# Designing a minibinder for an HTH_3 family regulator

The target is an HTH_3 family transcriptional regulator protein from Flavobacteriaceae.

Target sequence: MGKFDKSSDVATDMIFKFIKDRMKEKQITQFELAEMIGINESTLIRNFKKETAMPLATYLKICGALELRPYLIPAEADKNYMQRMFFN

Starting minibinder: DLIFDAEANGHSVEVRRDGDTLDARVARVTLALPADTEVELIPIPENYVRLRVRRGSEVRDLYVLPIVLGGKPAAVVFVRDVPDQ

A model of the two together, with the target as the first chain:
């Protein structure tokens, strides 16, 4: 079993739950989200259930559709670099 | 200087001013913000943390999802612009 397999699986669940909470906040259904990002609703449903792996492109389109900006922060990032991330 | 210390959804949230940064620690991950940032913890019934951060007219919500990757603490952060009120 790989070092990151279980932890990435759990992290994916947290991300998917957040995405669904955001959809509820914006009153966007899974059907509407699938239409916004140009995939079949059935494909999106299978991705959320982790029956098929969600492509990174799909995740990024979901973030765009829900008006969310995901950030990648290097573990070694210092305070000076971080200060500008959230406010431009 | 400690600005506040709280708990949200089982995660500690501690905001400190440290020189020219404002450090927001959520669980075991620290986000460094500009020192002039005002921070508010927005209570939500979820398993992640919502921080509202403000600099002048710029208001943003930081959704901090504490996770573990490969046995090490990490976070996924989503940023949402908050329209002027």
């Amino acid at each position: 079993m790989g070092k990151f397999d279980k932890s990435s699986d759990v992290a994916t669940d947290m991300i998917f739950k957040f995405i669904k909470d955001r959809m509820k906040e914006k009153q966007i259904t899974q059907f509407e989200l699938a239409e916004m990002i140009g995939i079949n609703e059935s494909t999106l449903i299978r991705n959320f259930k982790k029956e098929t792996a969600m492509p990174l492109a799909t995740y990024l389109k979901i973030c765009g559709a829900l008006e969310l900006r995901p950030y990648l922060i290097p573990a070694e990032a210092d305070k000076n670099y971080m200060q500008r991330m959230f406010f431009n | 200087d400690l600005i506040f210390d709280a708990e949200a959804n089982g995660h500690s949230v501690e905001v400190r001013r440290d020189g020219d940064t404002l450090d927001a620690r959520v669980a075991r991950v620290t986000l460094a913000l500009p020192a002039d940032t005002e921070v508010e913890l927005i209570p939500i019934p979820e398993n992640y943390v919502r921080l509202r951060v403000r600099r002048g007219s710029e208001v943003r919500d930081l959704y901090v999802l504490p996770i573990v990757l490969g046995g090490k603490p990490a976070a996924v952060v989503f940023v949402r612009d908050v329209p002027d009120q």

All structures here are models, so every effect on binding is a prediction rather than a measurement.

## The helical face and the strand edge

What happens when strand 7 of the binder takes the mutation L69K? The design is predicted to be highly damaging, and the starting sequence remains the incumbent. Leucine only grazes target F4, S7, S8 and A11, while lysine finds no lasting partner. Binder G70 also loses its backbone hydrogen bond to target S7. A charge may sit poorly beside this largely uncharged patch.

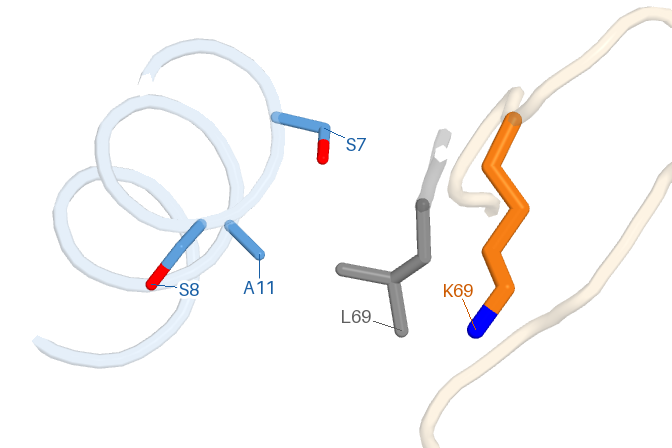
L69K beside target S7, S8 and A11, with the old side chain gray, the new one orange and target residues blue. Dashes in these pictures mark polar contacts in a single prediction; some don't hold up in repeat predictions, and the text doesn't count them.

How does R80H, in strand 8, fare? It is predicted to be advantageous and becomes the incumbent. Arginine lies against target R22, pairing positive with positive. Histidine instead hydrogen-bonds to R22 and to the backbone of target E67, while binder R50 gains a salt bridge with target E25. A mostly neutral ring probably relieves repulsion while still offering polar partners.

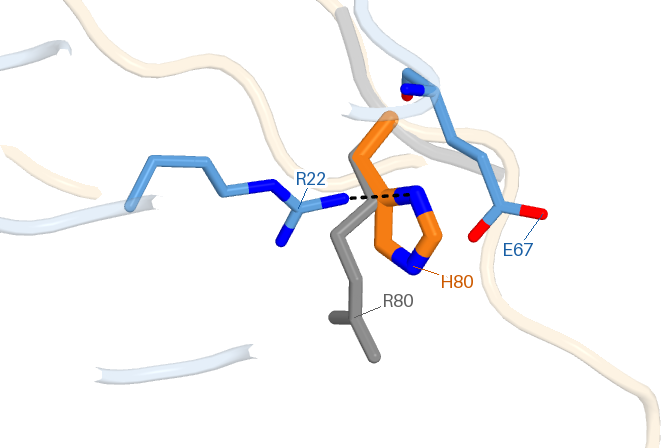
R80H with target R22 and E67.

What if A32G, A35N, E58G and Y63F arrive together? The prediction is highly damaging. Binder position 32 lets go of target K79 and M82, position 35 of Q83, and position 58 of F87 and N88. Binder F63 keeps target F18 and adds L68. The glycines remove side chains and may loosen their strands, but no single mutation can be blamed.

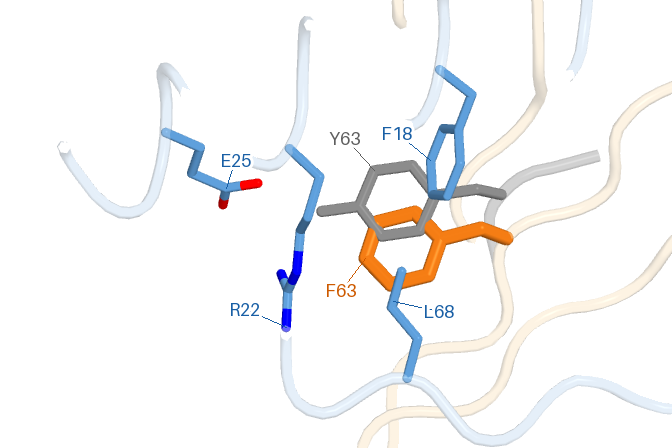
Y63F with target F18, R22, E25 and L68.

What does the loop mutation E46N do? It is predicted to be damaging. Glutamate forms a salt bridge with target K17 but also lies near the negative target D21. Asparagine gives up both attraction and repulsion for a hydrogen bond to D21, an exchange that apparently does not pay with this side chain.

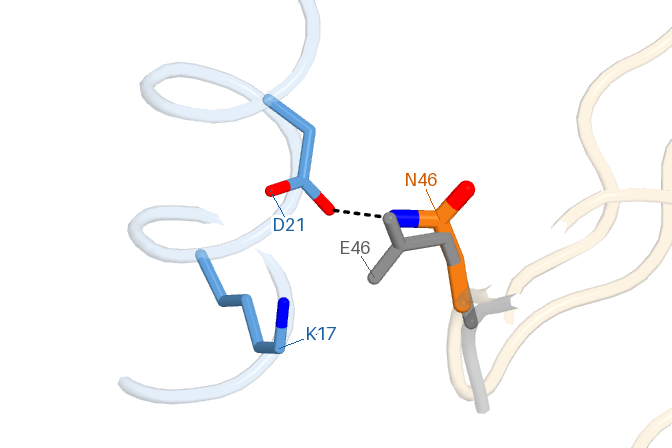
E46N with target K17 and D21.

And L69Q, back in strand 7? This too is predicted to be damaging, though less severely than lysine. Glutamine still brushes target S7, S8 and A11 but no longer reaches F4. Both polar replacements fall short of leucine, suggesting that even light hydrophobic contact is useful here.

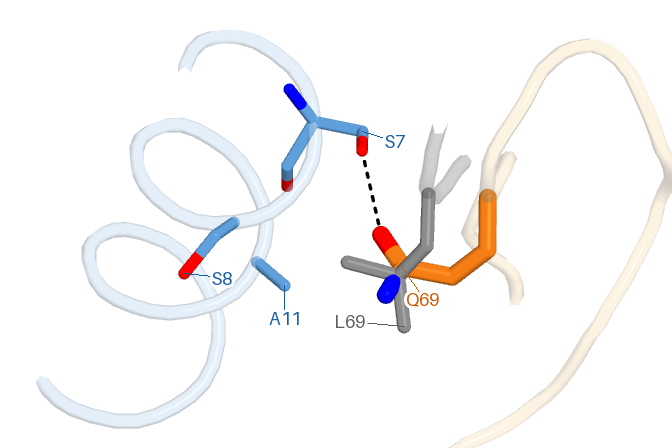
L69Q with target S7, S8 and A11.

## The target's tail and R69

How do L33V, P34T, N47R and Y63D work as a set? The combination is predicted to be damaging. Binder T34 hydrogen-bonds to target Q83 but leaves F87, and binder R47 bridges to target D21 while approaching the positive K17. Binder V33 and D63 keep target F86 and F18, respectively. Binder D23 loses its salt bridge with target K79. The individual contributions cannot be separated.

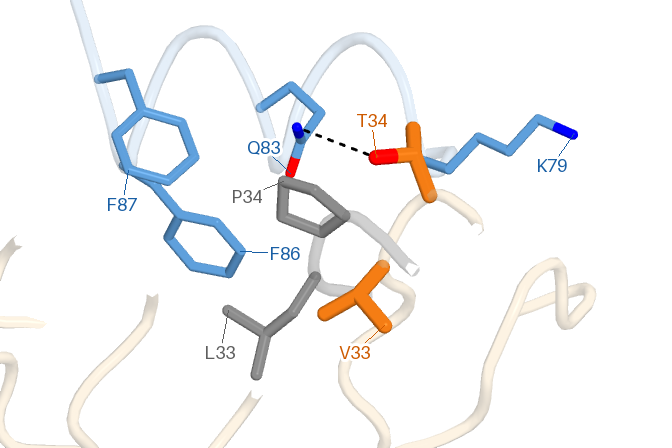
P34T and L33V with target K79, Q83, F86 and F87.

What follows from D81Q, in strand 8? The models predict a highly damaging effect. Aspartate makes a salt bridge with target R69, whereas neutral glutamine hardly reaches it. Binder F78 also slips away from target C63. The charge pair likely anchors this end of the strand.

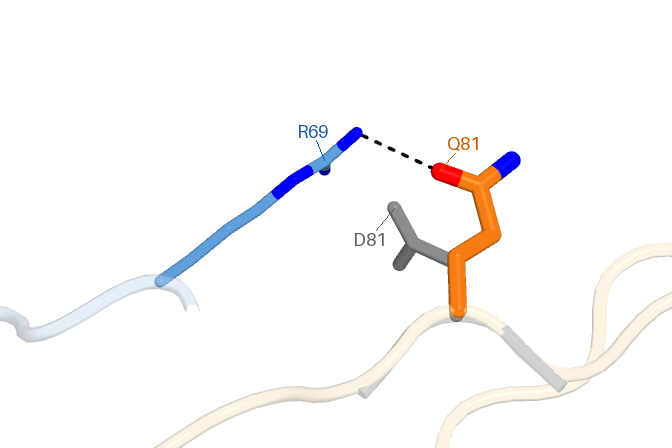
D81Q with target R69.

What about R55Y, E58Q, R60K and G70N together? This design is predicted to be damaging. Binder positions 55, 58 and 60 all stay against target F87, but hydrogen bonds to the backbone of target F86 and N88 disappear. Binder K60 still places a positive charge near target R69, and binder N70 adds contact with target K3 and F4. The lost bonds may matter, though none is tested separately here.

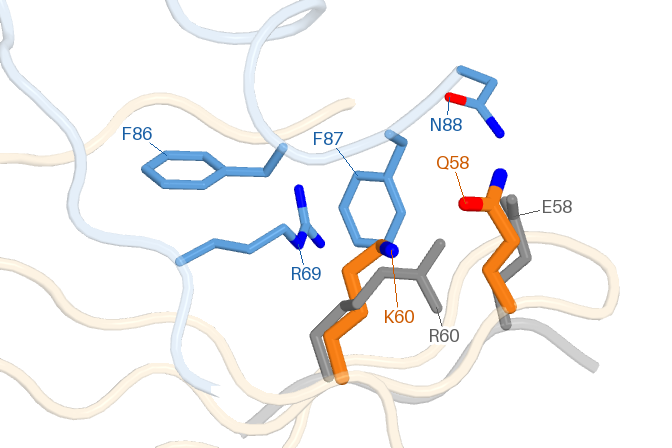
R60K and E58Q with target R69, F86, F87 and N88.

How does strand 7 respond to R60L? The mutation is predicted to be advantageous, and this design takes over as incumbent. Arginine hydrogen-bonds to the backbone of target F86 and touches F87, but sits near the like-charged target R69. Leucine gives up that bond and rests against both phenylalanines. Hydrophobic contact without repulsion seems the better bargain.

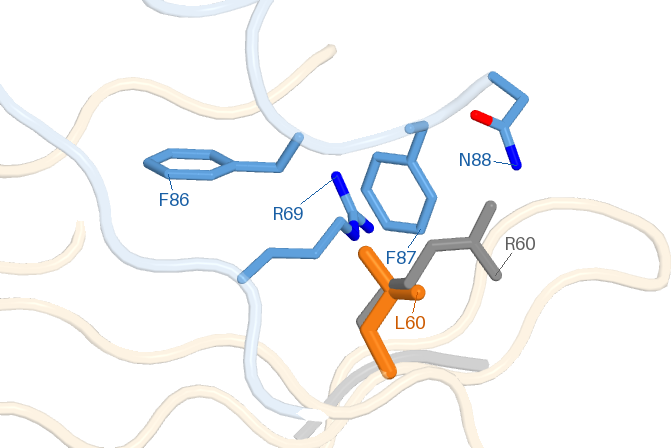
R60L with target R69, F86, F87 and N88.

## The loops and the central strand

What is the effect of I44T, in a binder loop? It is predicted to be damaging. Neither side chain holds a steady contact with the target, so direct interactions offer no explanation. Binder Y48 loses target D21 and binder L65 loses target I15, hinting that isoleucine helps position other residues.

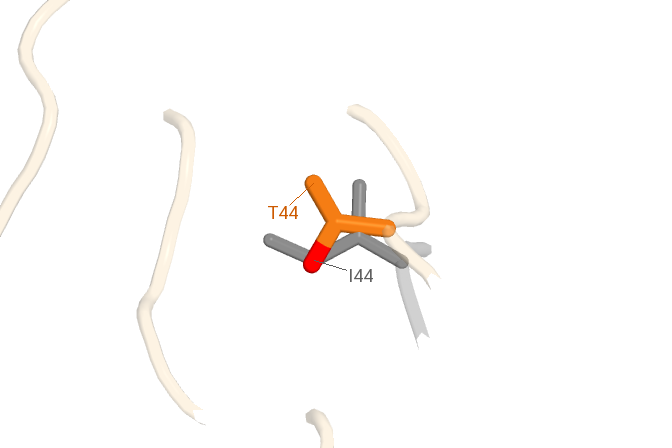
I44T, with no target residue close enough to be drawn.

What does V79I do in strand 8? The result is predicted to be highly damaging. Both residues make a backbone hydrogen bond with target R69 and nestle against R69, Y71 and F86. Binder E58 loses contacts with target N88, perhaps because the extra carbon disturbs the tail, but the contacts scarcely explain so large an effect.

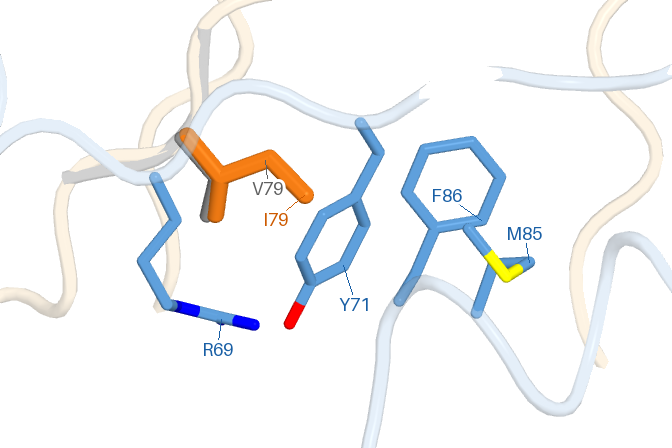
V79I with target R69, Y71, M85 and F86.

Returning to the loop, how does E46S fare? It is predicted to be tolerated, with no clear change, so the incumbent stays. Like asparagine, serine trades the salt bridge with target K17 for a hydrogen bond to target D21. This time binder N47 also settles against target M14 and K17, which may offset the loss.

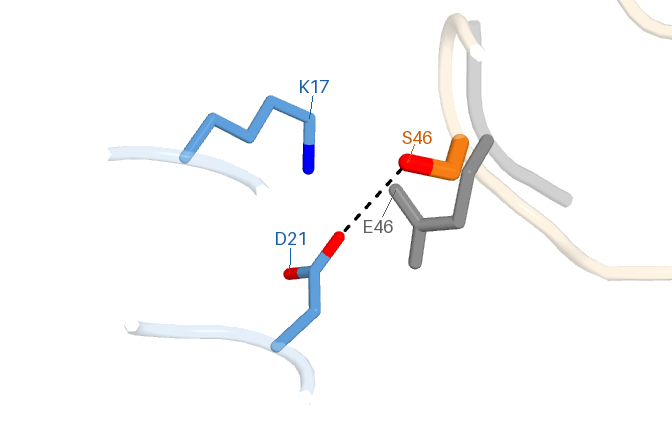
E46S with target K17 and D21.

## Around target F87

What comes of E58F, in strand 7? The prediction is damaging. In the incumbent, glutamate touches target F87 and hydrogen-bonds to both the backbone and side chain of target N88. Phenylalanine keeps only F87. Its ring cannot supply those bonds, which probably outweighs any benefit of aromatic contact.

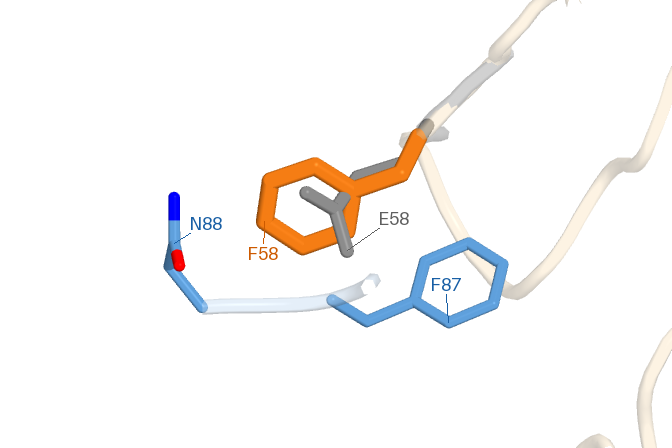
E58F with target F87 and N88.

And E58Q on its own? This design is predicted to be tolerated, about level with the incumbent, which is retained. Glutamine preserves the contact with target F87 and the hydrogen bond to the N88 backbone, though not the bond to its side chain. Hydrogen bonding thus seems more important here than negative charge.

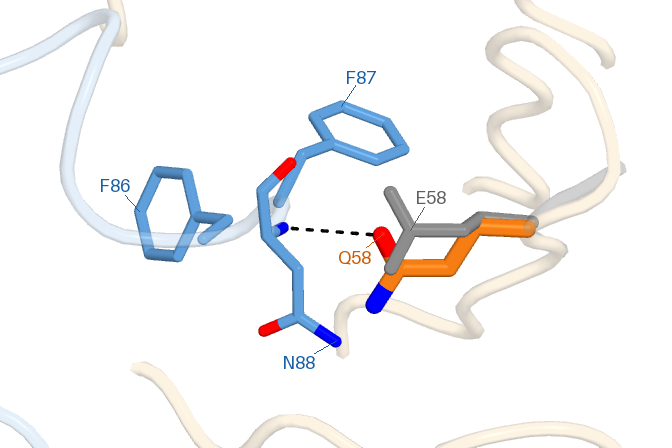
E58Q with target F86, F87 and N88.

What happens with R55Q, in strand 6? It is predicted to be damaging. Glutamine stays against target F87, as arginine does, and adds a hydrogen bond to target Q83. However, binder D18 and D23 lose their salt bridges with target K79, which pairs with binder D20 instead. That rearrangement may cost more than the new bond returns.

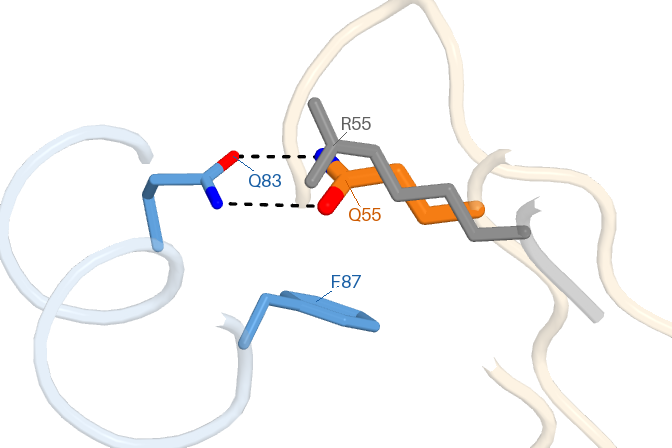
R55Q with target Q83 and F87.

## The periphery and strands 4 and 8

How do D5K, R28E, E46S and D84P perform together? They are predicted to be advantageous, and all four pass into the new incumbent. Binder positions 5 and 84 have no steady target contact before or after, E28 just grazes target A75, and S46 again hydrogen-bonds to target D21. Binder L31 gains target I73, and binder L69 gains target L72. Since E46S alone is neutral, the other mutations probably contribute, but the contacts do not show how.

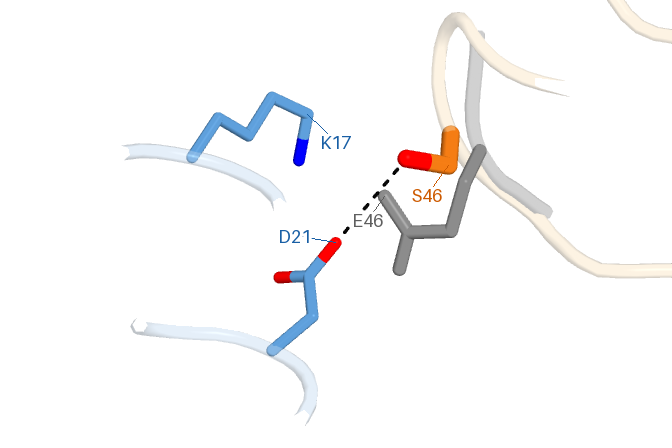
E46S with target K17 and D21.

What do L31R, A32E, V77L and D81E produce? The set is predicted to be highly damaging. The binder shifts on the target, and its newly charged positions 31 and 32 lose their hold on target I73, K79 and M82. Binder L77 keeps its backbone bond with target Y71 and adds contact with F86, while binder E81 keeps the bridge to target R69. Charges on a hydrophobic face are a plausible cause, though not an isolated one.

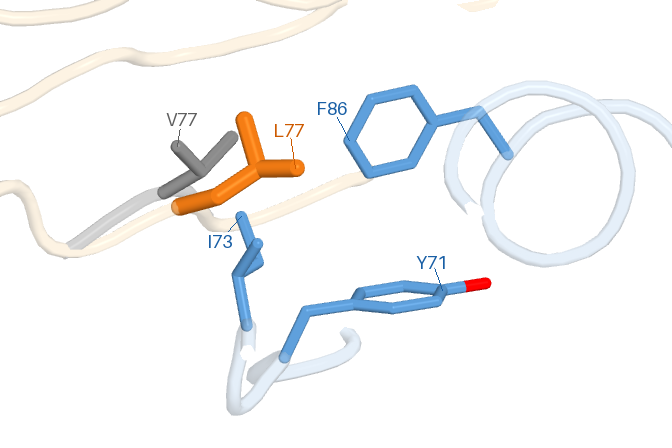
V77L with target Y71, I73 and F86.

## What this target wants

The best design carries D5K, R28E, E46S, R60L, R80H and D84P. It is predicted to bind far better than the start, and its interface is modelled with confidence.

Final sequence: DLIFKAEANGHSVEVRRDGDTLDARVAEVTLALPADTEVELIPIPSNYVRLRVRRGSEVLDLYVLPIVLGGKPAAVVFVHDVPPQ

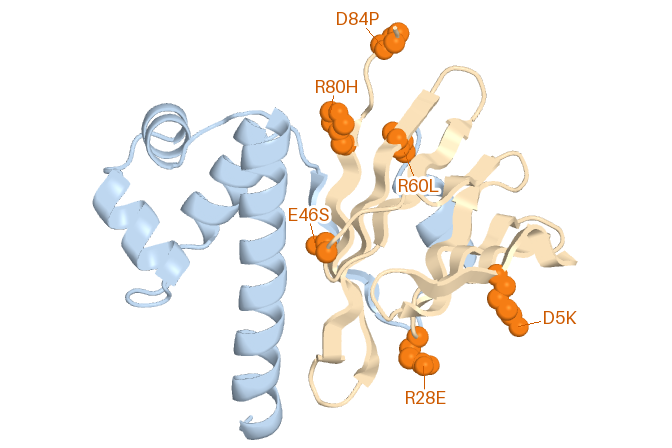
The whole final complex, with the target pale blue, the binder pale orange and side chains that differ from the start as orange spheres.

The predictions favor a binder strand paired with the target's own: binder P73, A75, V77 and V79 form backbone hydrogen bonds with target A75, I73, Y71 and R69. Along that strand, they favor valine over isoleucine at 79, histidine over arginine at 80 and a negative charge at 81.

Hydrophobic side chains flank this pairing. Binder Y48, Y63, L65 and F78 gather around target F18, while binder L31, A32, L33, P34 and L60 cover target M82, F86 and F87. At the rim, binder D18 and D23 pair with target K79, and the models prefer a hydrogen-bonding glutamate or glutamine at 58, arginine over glutamine at 55, and glutamate or serine at 46.

The predictions argue against positive charges at binder positions 60 and 80, which face target R69 and R22, and against polar replacements for binder L69 or I44. Charges or glycine at positions 31 and 32 also look risky, although they appear only alongside other mutations.